Q: How does an antibody grip a largely helical surface where acidic and basic side chains lie among greasy ones? That is the problem posed by this protein from a Staphylococcus bacteriophage.

Target: MQTLERHDIKKLEGYIKNIKHYRKELRFRGYELLENHDPENIGSSKSNIPGNPIERETLKKFSDKKYNALDNIVSSVDKLLDNVSDETFEIMKLKYWNEDGEEYTWDDIADEFFISRRTLGRRRDKWLMMLADYMAYY

Starting antibody Fv: VH: QVQLVQSGAEVKKPGSSVKVSCKASGYILKINTSHWVRQAPGQGLEWIGVIIILFDDPAYNQKFKGRATITADKSTSTAYMELSSLRSEDTAVYYCAREVRAGDDSGSRTLVWGQGTLVTVSS VL: QIQLTQSPSSLSASVGDRVTITCSASSSVSDIYWYQQKPGKAPKAWIYKTSNLVSGVPSRFSGSGSGTDYTLTISSLQPEDFATYYCQQDDHGLVTFGGGTKVEIK

Modelled complex:
């Protein structure tokens, strides 16, 4: 298991913090790919080019690099959230999605949950490594 | 186990609005997603829209855009659906449905449904 | 919008019969979900992600398919299986239901 560098931590936390934005982008990209299919395609070849509109639409969506990157982010964050403890989830809400405006510091969170900064740091590293694994980040 | 309880039946006049509530109890997934579906008498299921309650992020069936408003109270895990400018063809049972874990796979989901709310629109 | 067309819209069958219900999508979908609904009741989740039985669903039920063509099969129909069955898809964050297939006693 690799140790996360500062730039990795920042990037992985960015995916979590901005998940609403990525979900909207994924939804929009999926729509774009459906609207761009060619309904006039009559081919039935077994070549690398699909022969019917439905088969070609499916391969276009599957092969789209932007769609796949967005899908990987969204699905991996969703999987992370379903696999963390309830306490870890409350910590993440306070750090990443605080409705009251200001972002809490890690010191504030440690005090709120009655845990040491070292323990909090280990928990953060764990959930970020889980996300990295789900994403195949390395 | 997730249980969904909806607000009671309503009788409405054309041109008015209705707001149906749906309160969840029991364990709820952290990404807390609630759907609204209606069923006119003798007809099939028609999706109205969805909200991701955690992020207050609604999306709608285009047919209902402009008339349906889906909201939620995060603290009580209650979803709401308001339908305005009611017509007689809006007479239906309105269901809420909440996404739950479908099996051992944390990525698999299915729906648990509320008991339904009959909305009758008549002059 | 992806349309789902179920076939047949209704059928009559006897206890012990093999029943097959089809769900055809207007464009390729990732998975199909199936729901059972009895008169006056809310739908119940039945099959998720095309082929997985919801906990408590009898093993006589199965689901299969890919792309645009999906099926629900009941290998030996029982009295409690008489209901309406709906297919559903949720690609692109938009949900569509099929029109339903009513399974009745012959």
């Amino acid at each position: 298991m690799q140790t996360l560098e500062r730039h990795d931590i920042k990037k992985l936390e960015g995916y979590i913090k901005n998940i609403k934005h990525y979900r909207k982008e994924l939804r929009f990209r999926g729509y774009e790919l459906l609207e761009n299919h060619d309904p006039e395609n009559i081919g039935s070849s077994k070549s690398n080019i699909p022969g019917n509109p439905i088969e070609r639409e499916t391969l276009k969506k599957f092969s789209d690099k932007k769609y796949n990157a967005l899908d990987n982010i969204v699905s991996s964050v969703d999987k992370l959230l379903d696999n963390v403890s309830d306490e870890t989830f409350e910590i993440m809400k306070l750090k990443y999605w605080n409705e009251d405006g200001e972002e809490y510091t890690w010191d504030d969170i440690a005090d709120e949950f009655f845990i040491s900064r070292r323990t909090l740091g280990r928990r953060r590293d764990k959930w970020l490594m889980m996300l990295a694994d789900y994403m195949a980040y390395y | 186990q997730v249980q969904l309880v909806q607000s009671g039946a309503e009788v409405k006049k054309p041109g008015s609005s209705v707001k149906v509530s749906c309160k969840a109890s029991g364990y709820i997934l952290k990404i807390n997603t609630s759907h609204w579906v209606r069923q006119a008498p003798g007809q099939g299921l028609e999706w109205i829209g969805v909200i991701i309650i955690l992020f207050d992020d609604p999306a709608y069936n285009q047919k209902f855009k402009g008339r349906a408003t889906i909201t939620a109270d995060k603290s009580t895990s209650t979803a709401y659906m308001e339908l305005s400018s009611l017509r007689s063809e809006d007479t239906a049972v309105y269901y809420c449905a909440r996404e739950v874990r479908a099996g051992d796979d944390s990525g698999s989901r299915t729906l648990v449904w509320g008991q339904g709310t009959l909305v009758t629109v008549s002059s | 919008q992806i349309q789902l067309t179920q076939s047949p819209s209704s059928l009559s069958a006897s206890v012990g019969d093999r029943v097959t219900i089809t769900c055809s999508a207007s464009s390729s979908v990732s998975d199909i979900y199936w729901y059972q609904q009895k008169p006056g009741k809310a739908p119940k989740a039945w099959i998720y992600k095309t082929s997985n039985l919801v906990s408590g669903v009898p093993s006589r039920f199965s689901g299969s398919g890919s792309g645009t063509d999906y099926t629900l099969t009941i290998s030996s129909l029982q009295p409690e299986d008489f209901a309406t069955y709906y297919c559903q898809q949720d690609d692109h964050g938009l949900v569509t239901f099929g029109g339903g297939t009513k399974v009745e006693i012959k």

A: It has to match charge and shape together. The structures and binding outcomes here all come from prediction, and none is measured. Numbering runs sequentially along each chain.

Q: The first trial combines heavy-chain D57N/S106T with light-chain H92F. Asp57 touches target Lys20 and pairs with Arg27, Ser106 hydrogen-bonds to target Asn83, and His92 rests against target Gly30, Leu34 and Lys61. How does the variant fare against the parent, the best design so far?

A: It is predicted to fare far worse. No reliable bound arrangement emerges. Losing the salt bridge may matter, but the swaps cannot be judged separately.

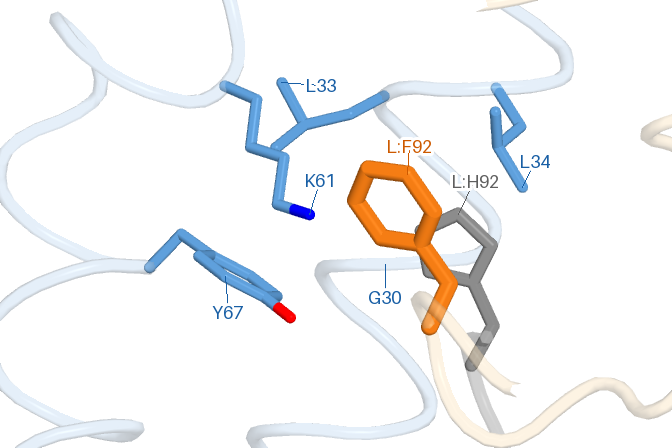
Light-chain H92F near target Leu34, Lys61 and Tyr67, with the old side chain gray, the new one orange and target residues blue. Here and below, any dashes link polar atoms that lie close in one sampled model; some don't hold up in repeat predictions, and the text doesn't count them.

Q: Next come heavy-chain K30Y/S106H and light-chain S28I. Lys30 pairs with target Asp86, hydrogen-bonds to Val84's backbone and lies against Leu81 and Phe89. Ser106 and Ser28 hydrogen-bond to target Asn83 and Thr58, respectively. Does the antibody bind better?

A: No, predicted binding is much worse, with no trustworthy placement. Tyrosine cannot replace lysine's charge, a plausible cause, though the other swaps may contribute.

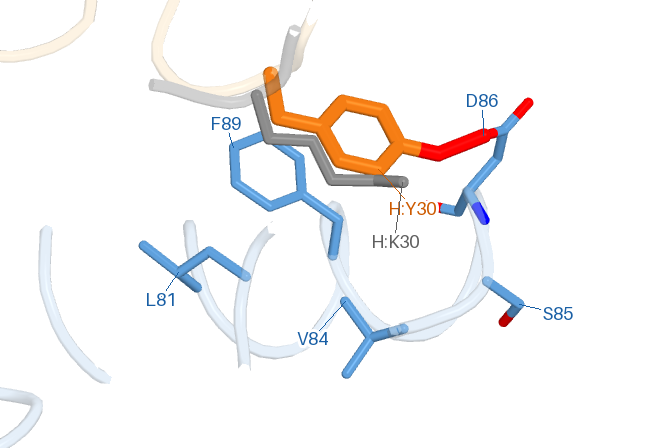
Heavy-chain K30Y near target Leu81, Val84, Asp86 and Phe89.

Q: Heavy-chain R101K/S106G replaces residues that hydrogen-bond to the target's Asp82 backbone and Asn83, respectively. Is it an improvement?

A: No, it is modelled as on par, so the parent stays. Lys101 only grazes target Asn83, and Gly106 skims target Lys79, Asp82 and Asn83. Those hydrogen bonds appear dispensable.

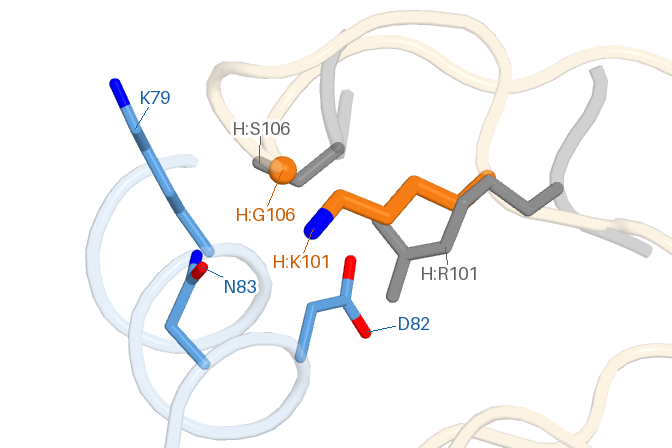
Heavy-chain R101K/S106G near target Lys79, Asp82 and Asn83.

Q: Heavy-chain K30D/R109K changes the salt-bridge partners of target Asp86 and Asp82. How does it fare?

A: Far worse in the prediction, which settles on no clear complex. Asp30 would put negative charge beside target Asp86, making repulsion a likely but unisolated cause.

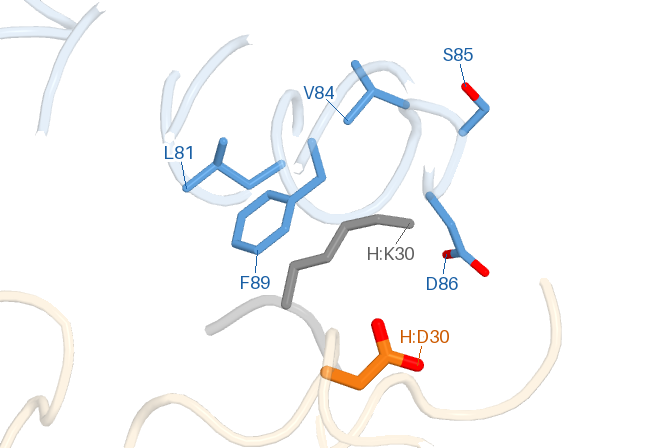
Heavy-chain K30D near target Val84, Asp86 and Phe89.

Q: In heavy-chain I31K/P58T/G107S, the old Ile31 leans on target Asp78 and Leu81, while Pro58 and Gly107 make no lasting contact. Does this bind better?

A: Yes, it is predicted to bind far better, and it becomes the parent. Lys31 forms a salt bridge with target Asp78, despite the nearby positive Arg23. Thr58 brushes target Arg27, and Ser107 has no regular partner. Elsewhere in the heavy chain, Phe55 gains contact with target Leu81, Asp56 a backbone hydrogen bond with target Lys20, and Asp57 a salt bridge with target Arg23. Better charge pairing probably helps, but the credit belongs to the swaps together.

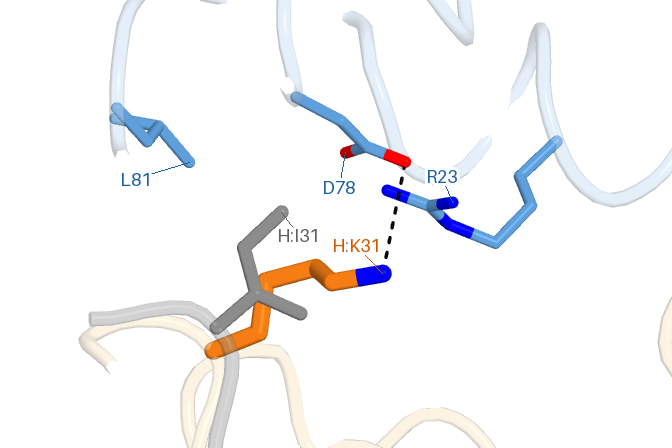
Heavy-chain I31K near target Arg23, Asp78 and Leu81.

Q: Take heavy-chain F55K/A59Y with light-chain S30W. Phe55 nestles against target Ile19, Leu81 and Trp97, with a backbone hydrogen bond to Lys20. Ala59 meets target Arg27, and Ser30 grazes target Phe62. Is this an improvement?

A: No, it is a large predicted step backward, without a credible bound structure. Placing lysine in a greasy patch is probably costly, and the enlarged side chains may also crowd the interface.

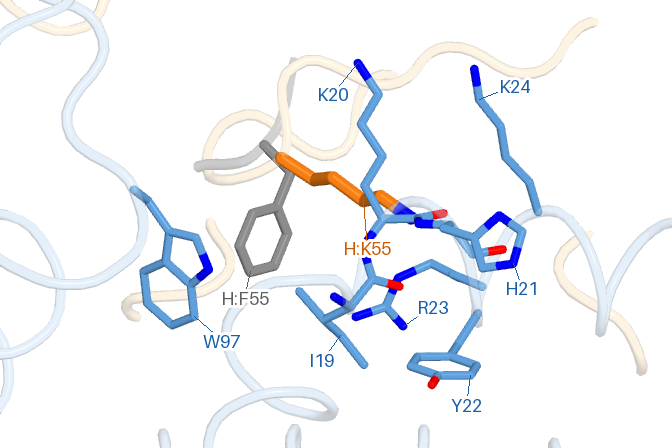
Heavy-chain F55K, overlaid on the parent's pose, near target Ile19, Lys20 and Trp97.

Q: With heavy-chain D56G/T58S/R109K, the outgoing Asp56 has a backbone hydrogen bond to target Lys20, Thr58 brushes target Arg27, and Arg109 pairs with target Asp82. How does it fare?

A: Worse, by prediction. Lys109 keeps the salt bridge, but Gly56 and Ser58 hold no steady contact. Glycine may loosen that loop, though its effect is not separated out.

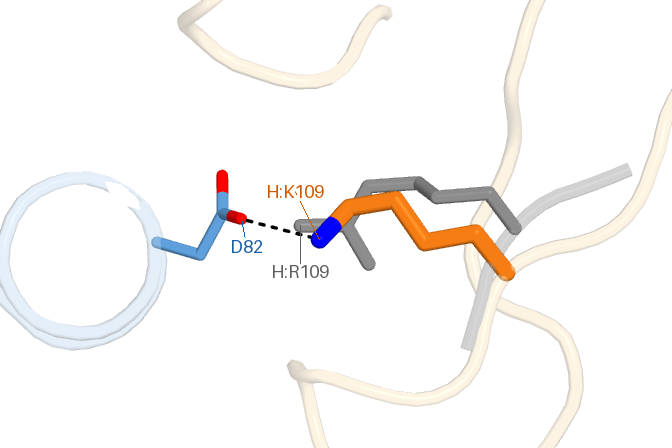
Heavy-chain R109K beside target Asp82.

Q: Heavy-chain D57Y alone replaces the aspartate that touches target Lys20 and bridges Arg23 and Arg27. Does the antibody bind better?

A: No, computed binding is far worse, and no dependable pose remains. This basic patch seems to need a compact acid, which bulky, neutral tyrosine cannot imitate.

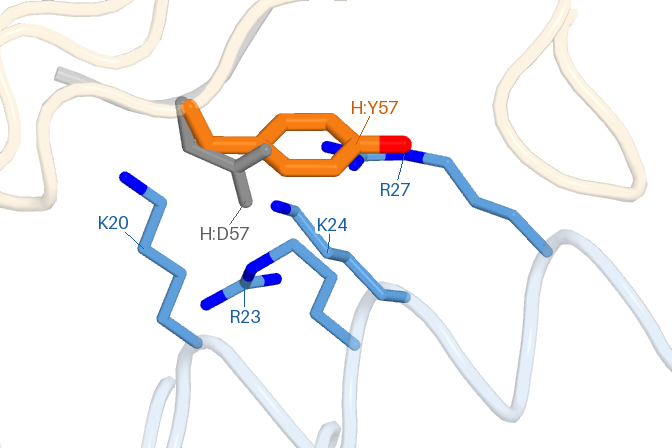
Heavy-chain D57Y, overlaid on the parent's pose, near target Lys20, Arg23 and Arg27.

Q: Heavy-chain S106P changes a serine that now only skims target Asp82 and Asn83. Is it an improvement?

A: Yes, a predicted improvement, and it is carried forward. Proline touches the same residues just as lightly, while heavy-chain Phe55 loses its backbone hydrogen bond to target Lys20. The contacts don't explain the gain; proline's ring may stiffen the loop in a useful shape.

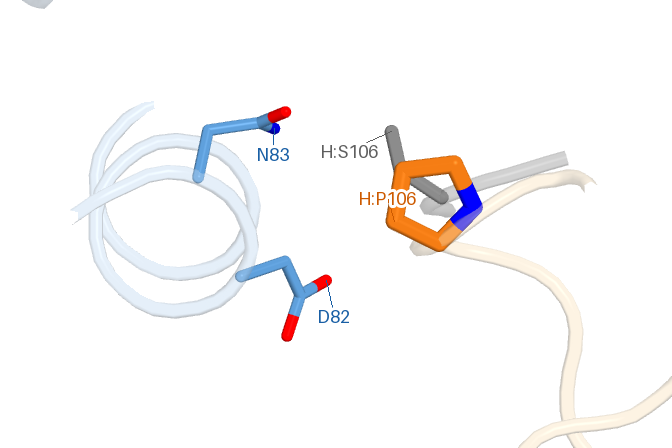
Heavy-chain S106P near target Asp82 and Asn83.

Q: Light-chain D31Y replaces an aspartate with no consistent target contact. How does it fare?

A: About equally in the model, so the parent is kept. Tyrosine finds no partner either, which probably explains the indifference.

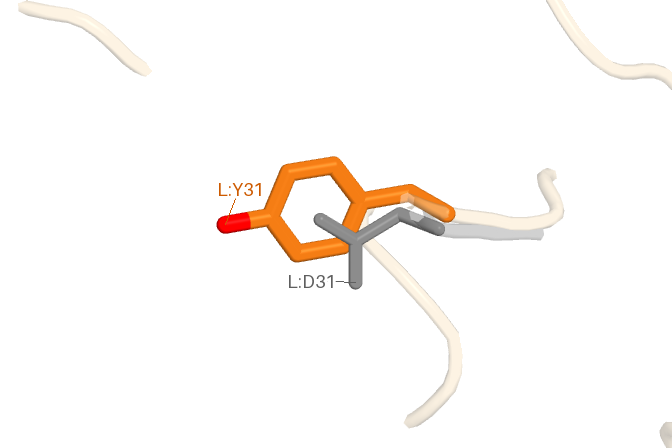
Light-chain D31Y, with no target residue close enough to draw.

Q: In heavy-chain I52L/L54R/S107G, Ile52 starts against target Arg23, Leu54 against target Phe89 and Lys93, and Ser107 just reaches target Asp82. Does this bind better?

A: No, it is expected to bind much worse, and its placement is uncertain. Arg54 would bring positive charge toward target Lys93 where leucine offers nonpolar packing. That is one possible cause among the swaps.

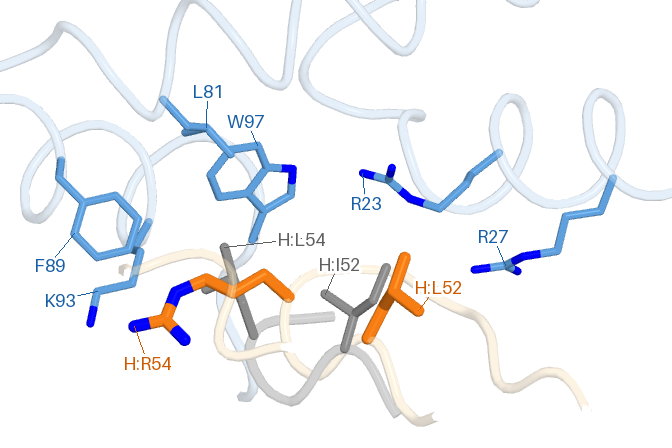
Heavy-chain I52L/L54R, overlaid on the parent's pose, near target Arg23, Phe89 and Lys93.

Q: Heavy-chain I52E comes with light-chain S28L. Ile52 lies along target Arg23, and Ser28 sits against target Thr58 with a backbone hydrogen bond. Is the pair an improvement?

A: No, the prediction is a large step backward, with no convincing complex. An acid near target Arg23 is not enough here. Lost isoleucine packing or crowding by leucine could be responsible.

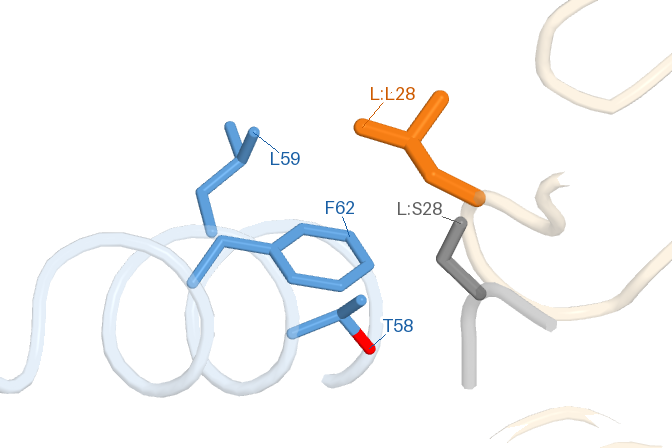
Light-chain S28L near target Thr58, Leu59 and Phe62.

Q: Heavy-chain L29P/R109K changes a leucine without lasting target contact and the arginine paired with target Asp82. How does it fare?

A: It is predicted to fare better and becomes the parent. Pro29 makes no steady contact, Lys109 retains the salt bridge, and heavy-chain Pro106 settles against target Asp82. Pro29 may help shape its loop, but neither swap is tested alone, and R109K also appears in losing combinations.

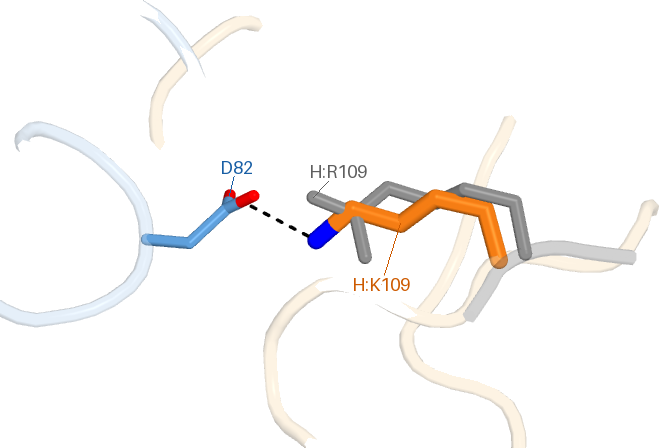
Heavy-chain R109K beside target Asp82.

Q: Consider heavy-chain G103S/P106G with light-chain L94I. Gly103 has no regular partner, Pro106 rests on target Asp82, and Leu94 on target Arg27. Does this bind better?

A: No, modelled binding is far worse. Ser103 and Ile94 hold no steady contact, and Gly106 only grazes target Asp82. Backbone hydrogen bonds disappear between heavy-chain Lys30 and target Leu81, and between light-chain Ser28 and target Thr58. Heavy-chain Asp105 gains one with target Asn83, and light-chain Ile2 meets target Leu34, but these apparently cannot offset lost packing and perhaps a looser loop.

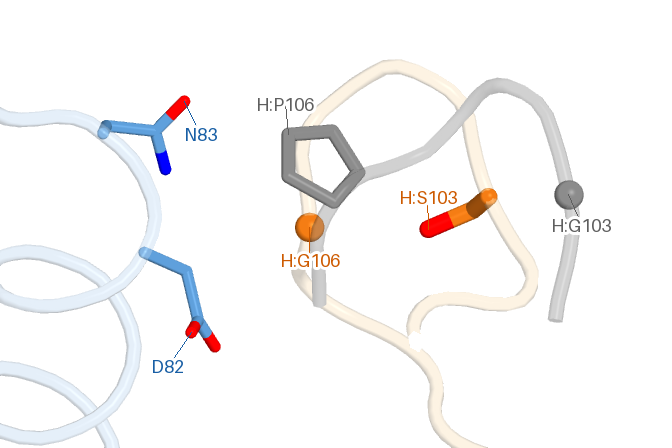
Heavy-chain G103S/P106G near target Asp82 and Asn83.

Q: Which design comes out best overall?

A: The one carrying heavy-chain L29P/I31K/P58T/S106P/G107S/R109K, with the light chain unchanged. It is predicted to bind far better than the start, with a confidently modelled interface.

Its sequence: VH: QVQLVQSGAEVKKPGSSVKVSCKASGYIPKKNTSHWVRQAPGQGLEWIGVIIILFDDTAYNQKFKGRATITADKSTSTAYMELSSLRSEDTAVYYCAREVRAGDDPSSKTLVWGQGTLVTVSS VL: QIQLTQSPSSLSASVGDRVTITCSASSSVSDIYWYQQKPGKAPKAWIYKTSNLVSGVPSRFSGSGSGTDYTLTISSLQPEDFATYYCQQDDHGLVTFGGGTKVEIK

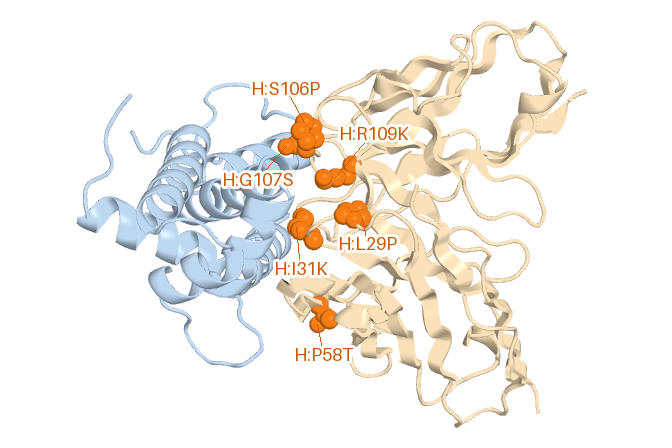
The whole final complex, with the target pale blue, the antibody pale orange and side chains that differ from the start as orange spheres.

Q: What does this target want from a binder?

A: The predictions favor matched charges around a nonpolar patch. Heavy-chain lysines at 30, 31, 74 and 109 pair with target Asp86, Asp78, Glu99 and Asp82, respectively, and arginine also makes the bridge at 109. Heavy-chain Asp57 answers target Arg23 and Arg27, and a lone swap supports its importance.

Hydrophobic heavy-chain residues supply the packing: Ile52 against target Arg23, Leu54 against target Phe89 and Lys93, and Phe55 against target Ile19, Leu81 and Trp97. Proline is favored at heavy-chain 106. Light-chain Ser28 meets target Thr58, Asp91 pairs with target Lys61, His92 touches target Leu26 and Tyr67, and Leu94 covers target Arg27.

The predictions argue against tyrosine at heavy-chain 57. Less certainly, since these swaps come in groups, they also disfavor removing the positive charge at heavy-chain 30, putting positive charge at heavy-chain 54 or 55, and enlarging light-chain Ser28.